# Side-chain replacements in a minibinder against an integron gene cassette protein

Target, an integron gene cassette protein from Bacillaceae (possibly one domain of it): MLPITKVLELSTKHICEDTVALLDNILTSQIAAYQKEEFGWFIYVSSEENENTNIPDDLSTIISFARLNNCSWVMLDRDCDTIDELPIFDW

Starting minibinder, 63 residues: MSYREMIEEAAEFLIEFLGMSEERVMKVVKEAERRSPEHALELLYLMVRDAERRLRRRRAEAQ

Predicted starting complex, target first:
């Protein structure tokens, strides 16, 4: 298998302020999320669904969308464009 | 080359050539390695790619 990584690149406008606070604390054991300097995060998309987690709806929607599109990572970045397929939050 | 050596090389590149904080890079490596060395390497390569693209974009905008 070729070592190919498919990444969904999204604006941080696709998550709400409460979810930003959660990601900044890095306290969730259900999400592999890594800070990307001051600009955003890298979020790993596992191949199997974990339905027993307390993941916020906005983040869960992004992860599901990424999985449906065969992405193994989501890159959230304040400098990325929004897409029409996902909700947008003002903050 | 082992996964450990590849991880160390990528982390060094981020720190020395791309100017990222050693403390921040090593924290991310330690957290990612808990899942697997392969996972950590994937993340580091994404970090390198992102940092290089951001640098290239800034140079284009400064012209």
């Amino acid at each position: 298998m070729l070592p190919i990584t498919k990444v969904l690149e999204l604006s941080t406008k696709h998550i709400c302020e409460d979810t930003v606070a959660l990601l900044d604390n890095i306290l969730t054991s259900q999400i592999a999320a890594y800070q990307k300097e001051e600009f955003g995060w890298f979020i790993y998309v596992s191949s199997e669904e974990n339905e027993n987690t307390n993941i916020p709806d906005d983040l869960s929607t992004i992860i599901s969308f990424a999985r449906l599109n065969n992405c193994s990572w989501v890159m959230l970045d304040r400098d990325c464009d929004t897409i029409d397929e996902l909700p947008i939050f003002d903050w | 080359m082992s996964y450990r050596e590849m991880i160390e090389e990528a982390a060094e590149f981020l720190i020395e050539f791309l100017g990222m904080s050693e403390e921040r890079v090593m924290k991310v490596v330690k957290e990612a390695e808990r899942r697997s060395p392969e996972h950590a390497l994937e993340l580091l390569y994404l970090m390198v790619r992102d940092a290089e693209r951001r640098l290239r974009r800034r140079r284009a905008e400064a012209q």

The site lies mostly on the target's strands. Target Y34, F42, Y44 and W73 form an aromatic surface next to V7, and the charged E9, K36, E37 and D77 border it. The binder meets this site mainly through helix 3, with some contacts from helix 2. All structures and binding outcomes described here are computed, not measured.

Each trial is built on the current lead, the best design up to that point, and compared with it.

## 1. L43F+R49I

Both replacements are in binder helix 3. L43 rests against target Y34, F42 and W73, while R49 only grazes target V7 and E9. With L43F+R49I, predicted binding gets worse, and the starting design remains the current lead.

F43 meets the same three aromatics, I49 has no stable contact, and binder R35 gains one with target A32. The larger ring may fit the aromatic surface less well, but the contacts show no clear cause.

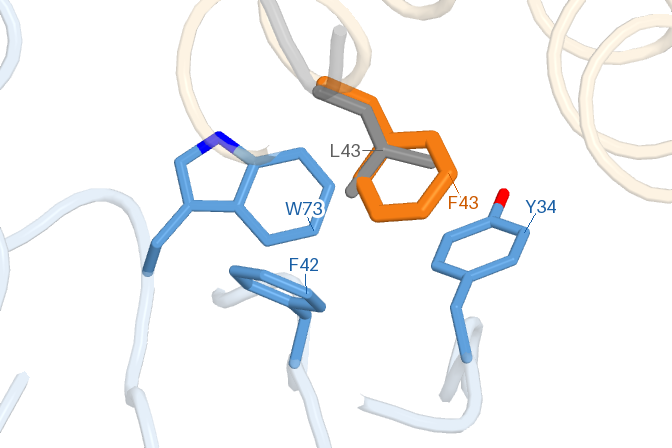
Binder L43F, with the old side chain in gray, the new one in orange, and target Y34, F42 and W73 in blue. These views use one predicted model apiece and draw its polar contacts as dashes; the description keeps to bonds found in a majority of the models.

## 2. R35K+H39Q

Binder R35, in helix 2, lies against target Y44. H39, in helix 3, hydrogen-bonds to target Y34 and contacts Y34, Y44 and W73. Variant R35K+H39Q is predicted to lower affinity and is set aside.

K35 touches target A32 instead of Y44, while Q39 keeps the hydrogen bond and the same neighbours. A histidine ring may suit these aromatics better than a flexible amide, although the two replacements cannot be separated.

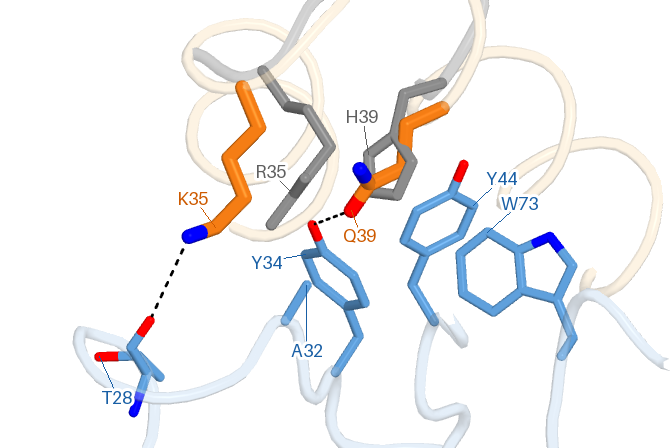
Binder R35K+H39Q beside target A32, Y34, Y44 and W73.

## 3. V28T+E31R

Binder V28 and E31, both in helix 2, make only marginal contact with target Y34. The prediction is that V28T+E31R makes the design bind better, so it becomes the current lead.

T28 still only brushes Y34, but R31 lies against that residue and hydrogen-bonds to the backbone of target A33. Fuller coverage of the tyrosine is a plausible source of the gain, though a contribution from T28 cannot be excluded.

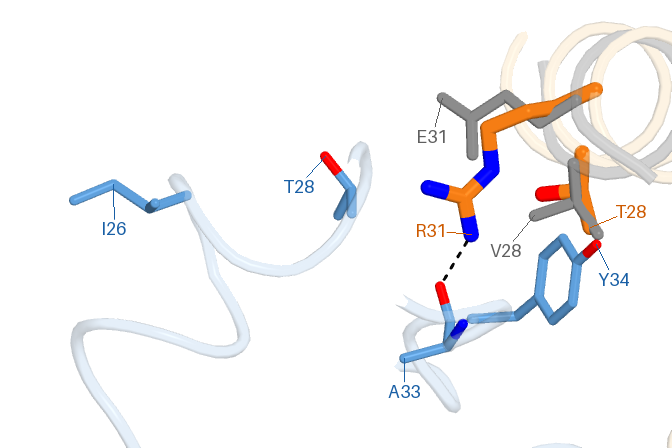
Binder V28T+E31R near target I26, T28, A33 and Y34.

## 4. L43P+M47T

In binder helix 3, L43 contacts target Y34, F42 and W73, and M47 contacts target F42. Compared with the current lead, L43P+M47T produces far looser predicted binding and is dropped.

The variant cannot be placed reliably on the target. Proline lacks the backbone NH that a helix uses for hydrogen bonding, and threonine offers less nonpolar surface than methionine, so both the helix and its packing probably suffer.

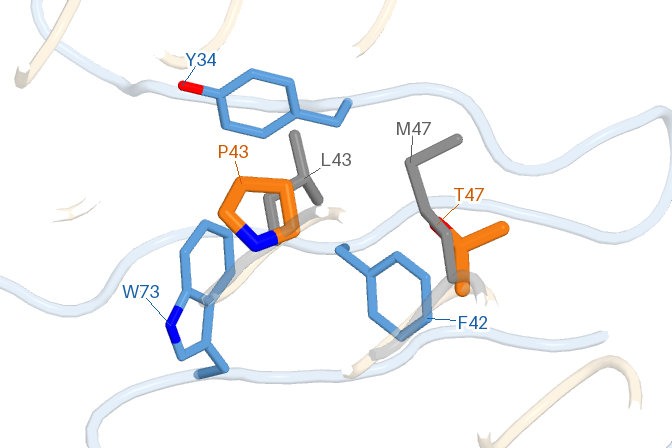
Binder L43P+M47T with target Y34, F42 and W73.

## 5. E42D+R53S

Binder E42 leans on target W73 and hydrogen-bonds to it. Further along helix 3, R53 forms a salt bridge with target E9. For E42D+R53S, computed binding weakens, and neither replacement is kept.

D42 still touches W73 but without the hydrogen bond, and S53 makes no lasting contact. Binder R54 also trades a salt bridge with target D79 for one with E37. Losing the charge pair with E9 is a plausible cause, but it is not tested alone.

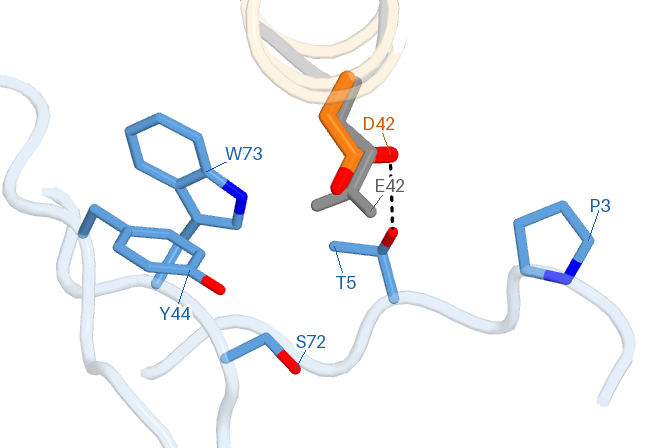
Binder E42D among target P3, T5, Y44 and W73.

## 6. A32R+R49P

Binder A32, in helix 2, sits against target Y34. In the current lead, R49 of helix 3 forms a salt bridge with target E9. Variant A32R+R49P is modelled as strongly affinity-lowering and is discarded.

No dependable bound arrangement emerges. Proline probably distorts helix 3, and arginine may be too large for the space that alanine occupies. Either could account for the loss.

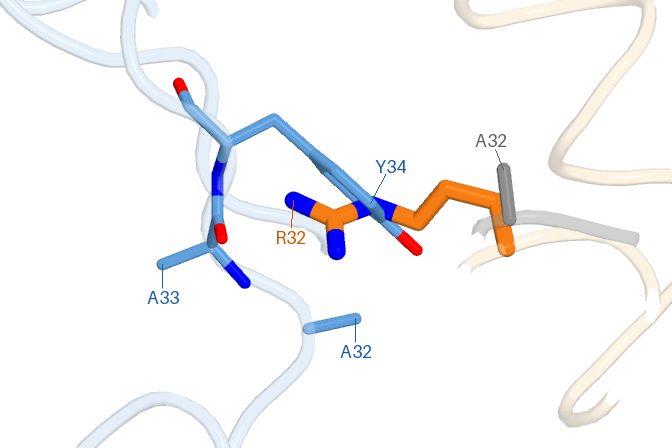
Binder A32R, laid onto the earlier design's pose, with target A32, A33 and Y34.

## 7. Y45F+L46R

In binder helix 3, Y45 touches target L2, and L46 nestles among target V7, F42 and W73. Y45F+L46R is predicted to make the design bind far worse, so the current lead stands.

The binder's position becomes too uncertain to assign contacts. Y45F removes only a hydroxyl, whereas L46R brings a charge to a hydrophobic patch, which makes it the likelier cause.

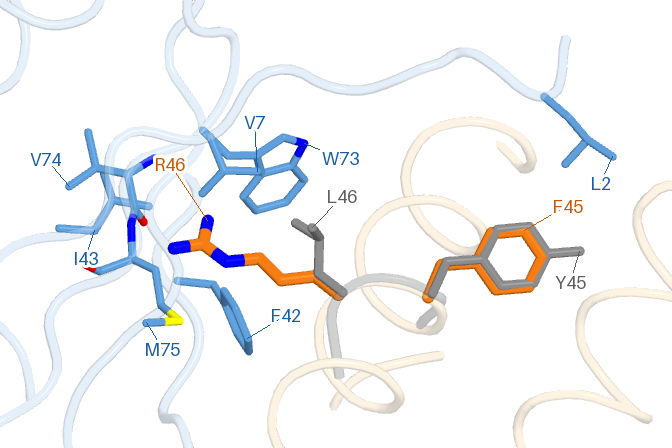
Binder Y45F+L46R, superimposed on the earlier design's pose, with target L2, V7, F42 and W73.

## 8. M20Y+T28Y

Binder M20, in a loop, lightly touches target E37, and T28 in helix 2 skims target Y34. Relative to the current lead, M20Y+T28Y gives looser modelled binding and is not carried forward.

Y20 stays at the fringe of E37, while Y28 packs against Y34 and hydrogen-bonds to the backbone of target Q35. These added contacts do not explain the decline, and they show that a design can touch more of the target yet fare worse.

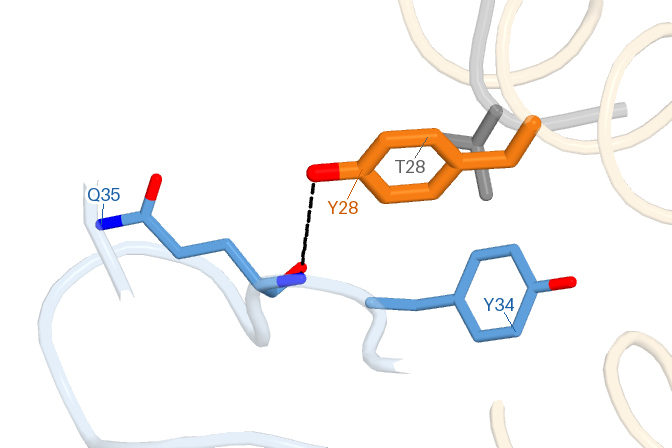
Binder T28Y next to target Y34 and Q35.

## 9. R31Q+Y45R

Binder R31 covers target Y34 and hydrogen-bonds to the backbone of A33, while binder Y45 contacts target L2. With R31Q+Y45R, predicted binding stays about where it was, and the current lead is retained.

Q31 keeps the Y34 contact without the hydrogen bond, and R45 has no regular partner on the target. This suggests that both the A33 bond and the L2 contact are dispensable.

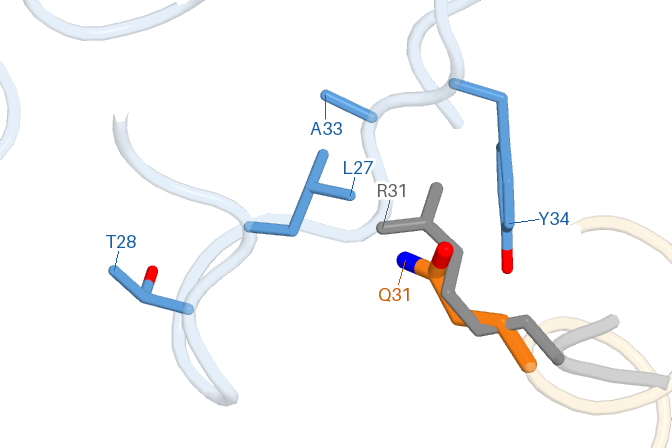
Binder R31Q with target L27, T28, A33 and Y34.

## 10. L41V+E42P

In binder helix 3, L41 rests on target L2, and E42 contacts and hydrogen-bonds to target W73. Variant L41V+E42P is computed to lower affinity sharply and is rejected.

V41 only grazes target P3, and P42 scarcely reaches target T5 and W73. Binder H39 also loses its hydrogen bond to target Y34, and binder R35 shifts from target Y44 to A32. Such spreading changes are consistent with proline disturbing the helix, although V41 may contribute.

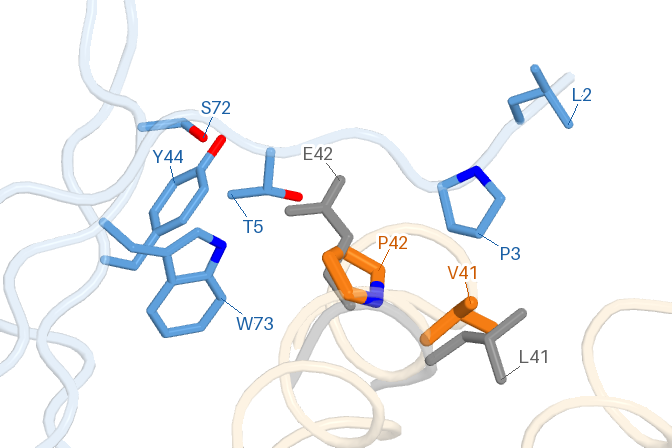
Binder L41V+E42P near target L2, P3, T5 and W73.

## 11. R24E+A51K

Binder R24, in helix 2, brushes target Q35 and E37, while A51 in helix 3 has no consistent target contact. In the prediction, R24E+A51K makes the design bind better. Both replacements join V28T+E31R in the current lead.

E24 has no stable contact, but K51 lies along target E37 and forms a salt bridge with it. The gain probably reflects a long, positive side chain reaching a carboxylate that alanine cannot, though neither replacement is tried alone.

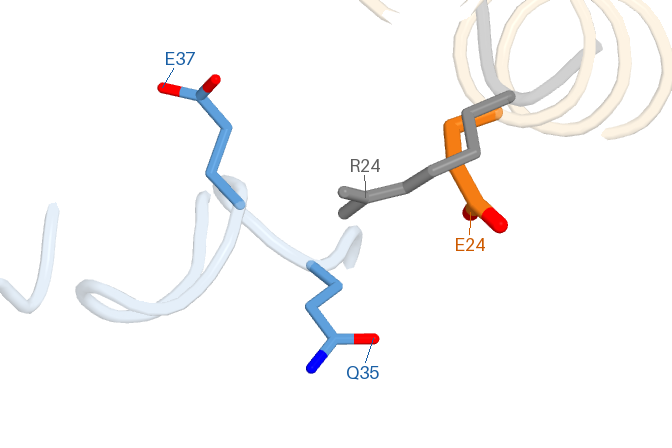
Binder R24E with target Q35 and E37.

## 12. E42T+L46I

Binder E42 touches and hydrogen-bonds to target W73, and binder L46 contacts target V7, F42 and W73. Against the current lead, E42T+L46I produces roughly equivalent predicted binding and is not adopted.

T42 loses the hydrogen bond but contacts target T5 and W73, while I46 keeps the leucine's partners and adds T5. Elsewhere, binder E24 meets target E37 and hydrogen-bonds to its backbone, and binder D50 reaches target M75. The bond to W73 appears either minor or offset by these gains.

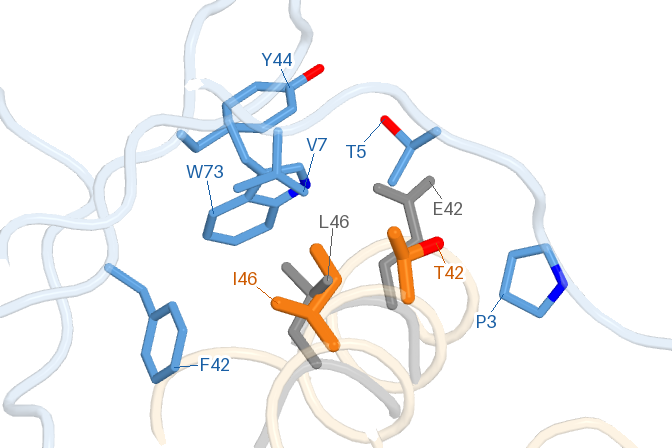
Binder E42T+L46I among target T5, V7, F42 and W73.

## 13. L46I+K51H

Binder L46 occupies the patch formed by target V7, F42 and W73, and binder K51 pairs with target E37. For L46I+K51H, modelled binding gets far worse, leaving the current lead in place.

I46 makes the same contacts as in trial 12, but H51 hardly reaches E37 and the salt bridge is gone. Binder R54 gains a bridge to target E37 and loses the one to D79. Because L46I is tolerated alongside E42T, the shorter, mostly neutral histidine is the more likely cause.

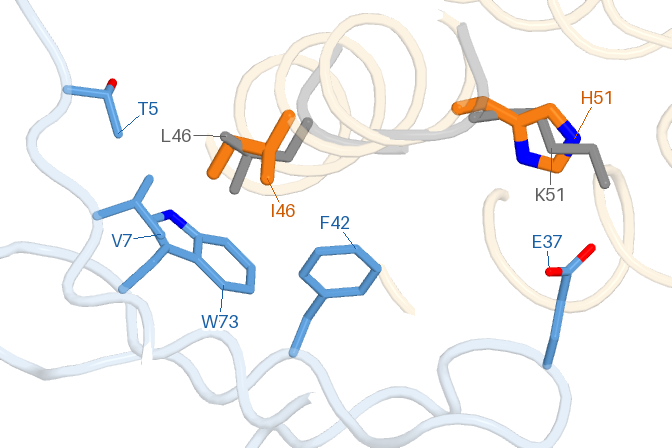
Binder L46I+K51H with target V7, E37, F42 and W73.

## 14. R35V+L46I

Binder R35 lies on target Y44, and binder L46 on target V7, F42 and W73. Variant R35V+L46I is predicted to roughly preserve affinity, and the current lead is unchanged.

V35 leaves Y44 and only skims target Y34. I46 again adds target T5, and the extra contacts of binder E24 and D50 from trial 12 return. The contact between position 35 and Y44 seems nonessential, and isoleucine again looks acceptable at 46.

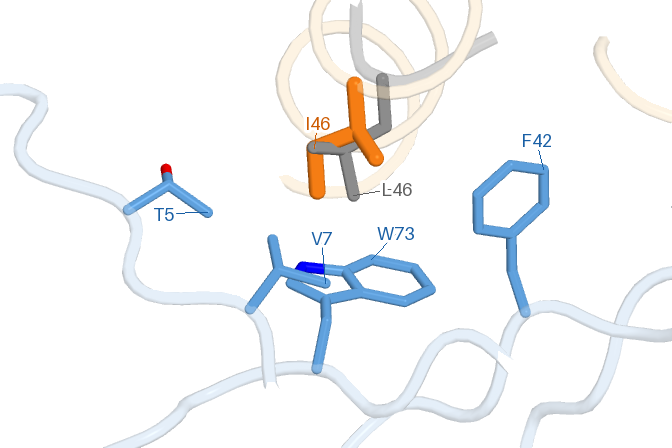
Binder L46I beside target T5, V7, F42 and W73.

## 15. L43F+R54A

Binder L43 contacts target Y34, F42 and W73. R54, also in helix 3, rests on target F39 and forms salt bridges with D77 and D79, though it lies near the like-charged target K36. L43F+R54A is expected to make the design bind far worse and is not kept.

F43 retains the aromatic neighbours, A54 has no persistent contact, and binder M20 loses touch with target E37. Removing the arginine's salt bridges and packing probably costs much, but L43F also appears in the unfavorable trial 1 and may share responsibility.

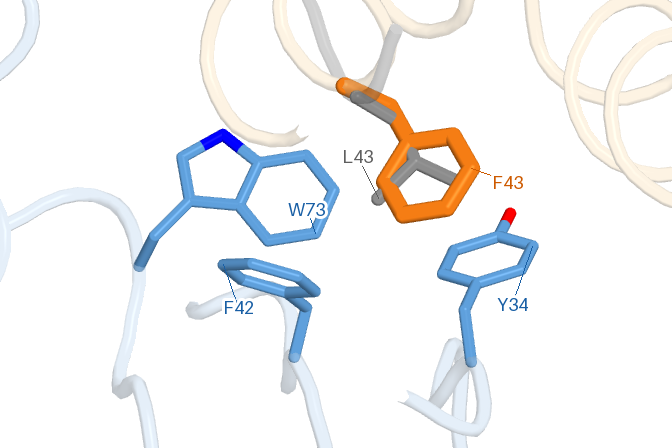
Binder L43F against target Y34, F42 and W73.

## 16. R31L+R58K

Binder R31 contacts target Y34 and hydrogen-bonds to the A33 backbone, while R58 in helix 3 just reaches target F39. Compared with the current lead, R31L+R58K yields about equivalent computed binding and does not displace it.

L31 keeps the Y34 contact alone, and K58 has no stable partner. Binder E24 gains packing and a backbone hydrogen bond with target E37, and binder E42 hydrogen-bonds to target T5. As in trial 9, covering Y34 seems to matter more than charge or hydrogen bonding at position 31.

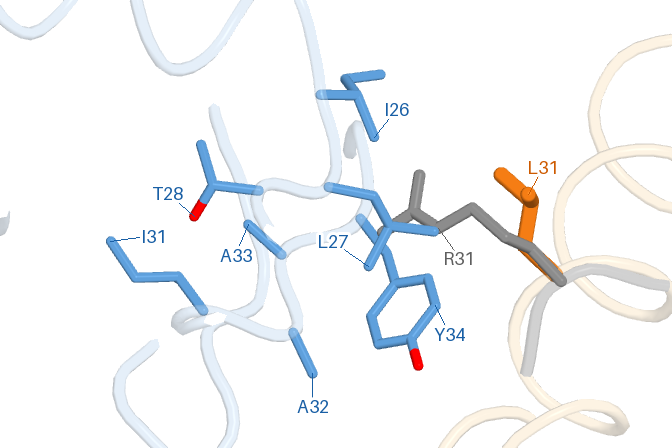
Binder R31L near target L27, T28, A33 and Y34.

## The best design and what the target favors

The best design overall carries R24E+V28T+E31R+A51K: MSYREMIEEAAEFLIEFLGMSEEEVMKTVKRAERRSPEHALELLYLMVRDKERRLRRRRAEAQ

It is predicted to bind far better than the starting design, and its interface is modelled with confidence.

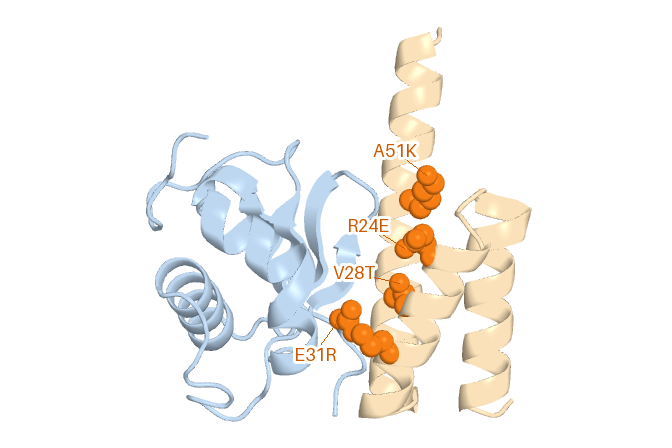
The whole final complex, with the target in pale blue, the binder in pale orange, and side chains that differ from the start as orange spheres.

The predictions favor an intact helix 3 that lays binder L43, L46 and M47 on the hydrophobic surface around target F42, with binder H39 and E42 alongside at target W73. Leucine or isoleucine suits position 46, and threonine is tolerated at 42. From helix 2, they favor a small residue at 32 and a side chain at 31 that covers target Y34, whether arginine, glutamine or leucine.

Around this core, they favor long, positive side chains facing the target's acidic residues: binder K51 with target E37, R53 with E9, and R54 with D77 and D79. Binder positions 35, 45 and 58 appear more permissive.

The predictions disfavor designs with proline in helix 3, arginine at 32 or 46, phenylalanine at 43, or shorter, uncharged residues at 51, 53 or 54. Since every trial pairs two replacements, these preferences for single positions remain inferences.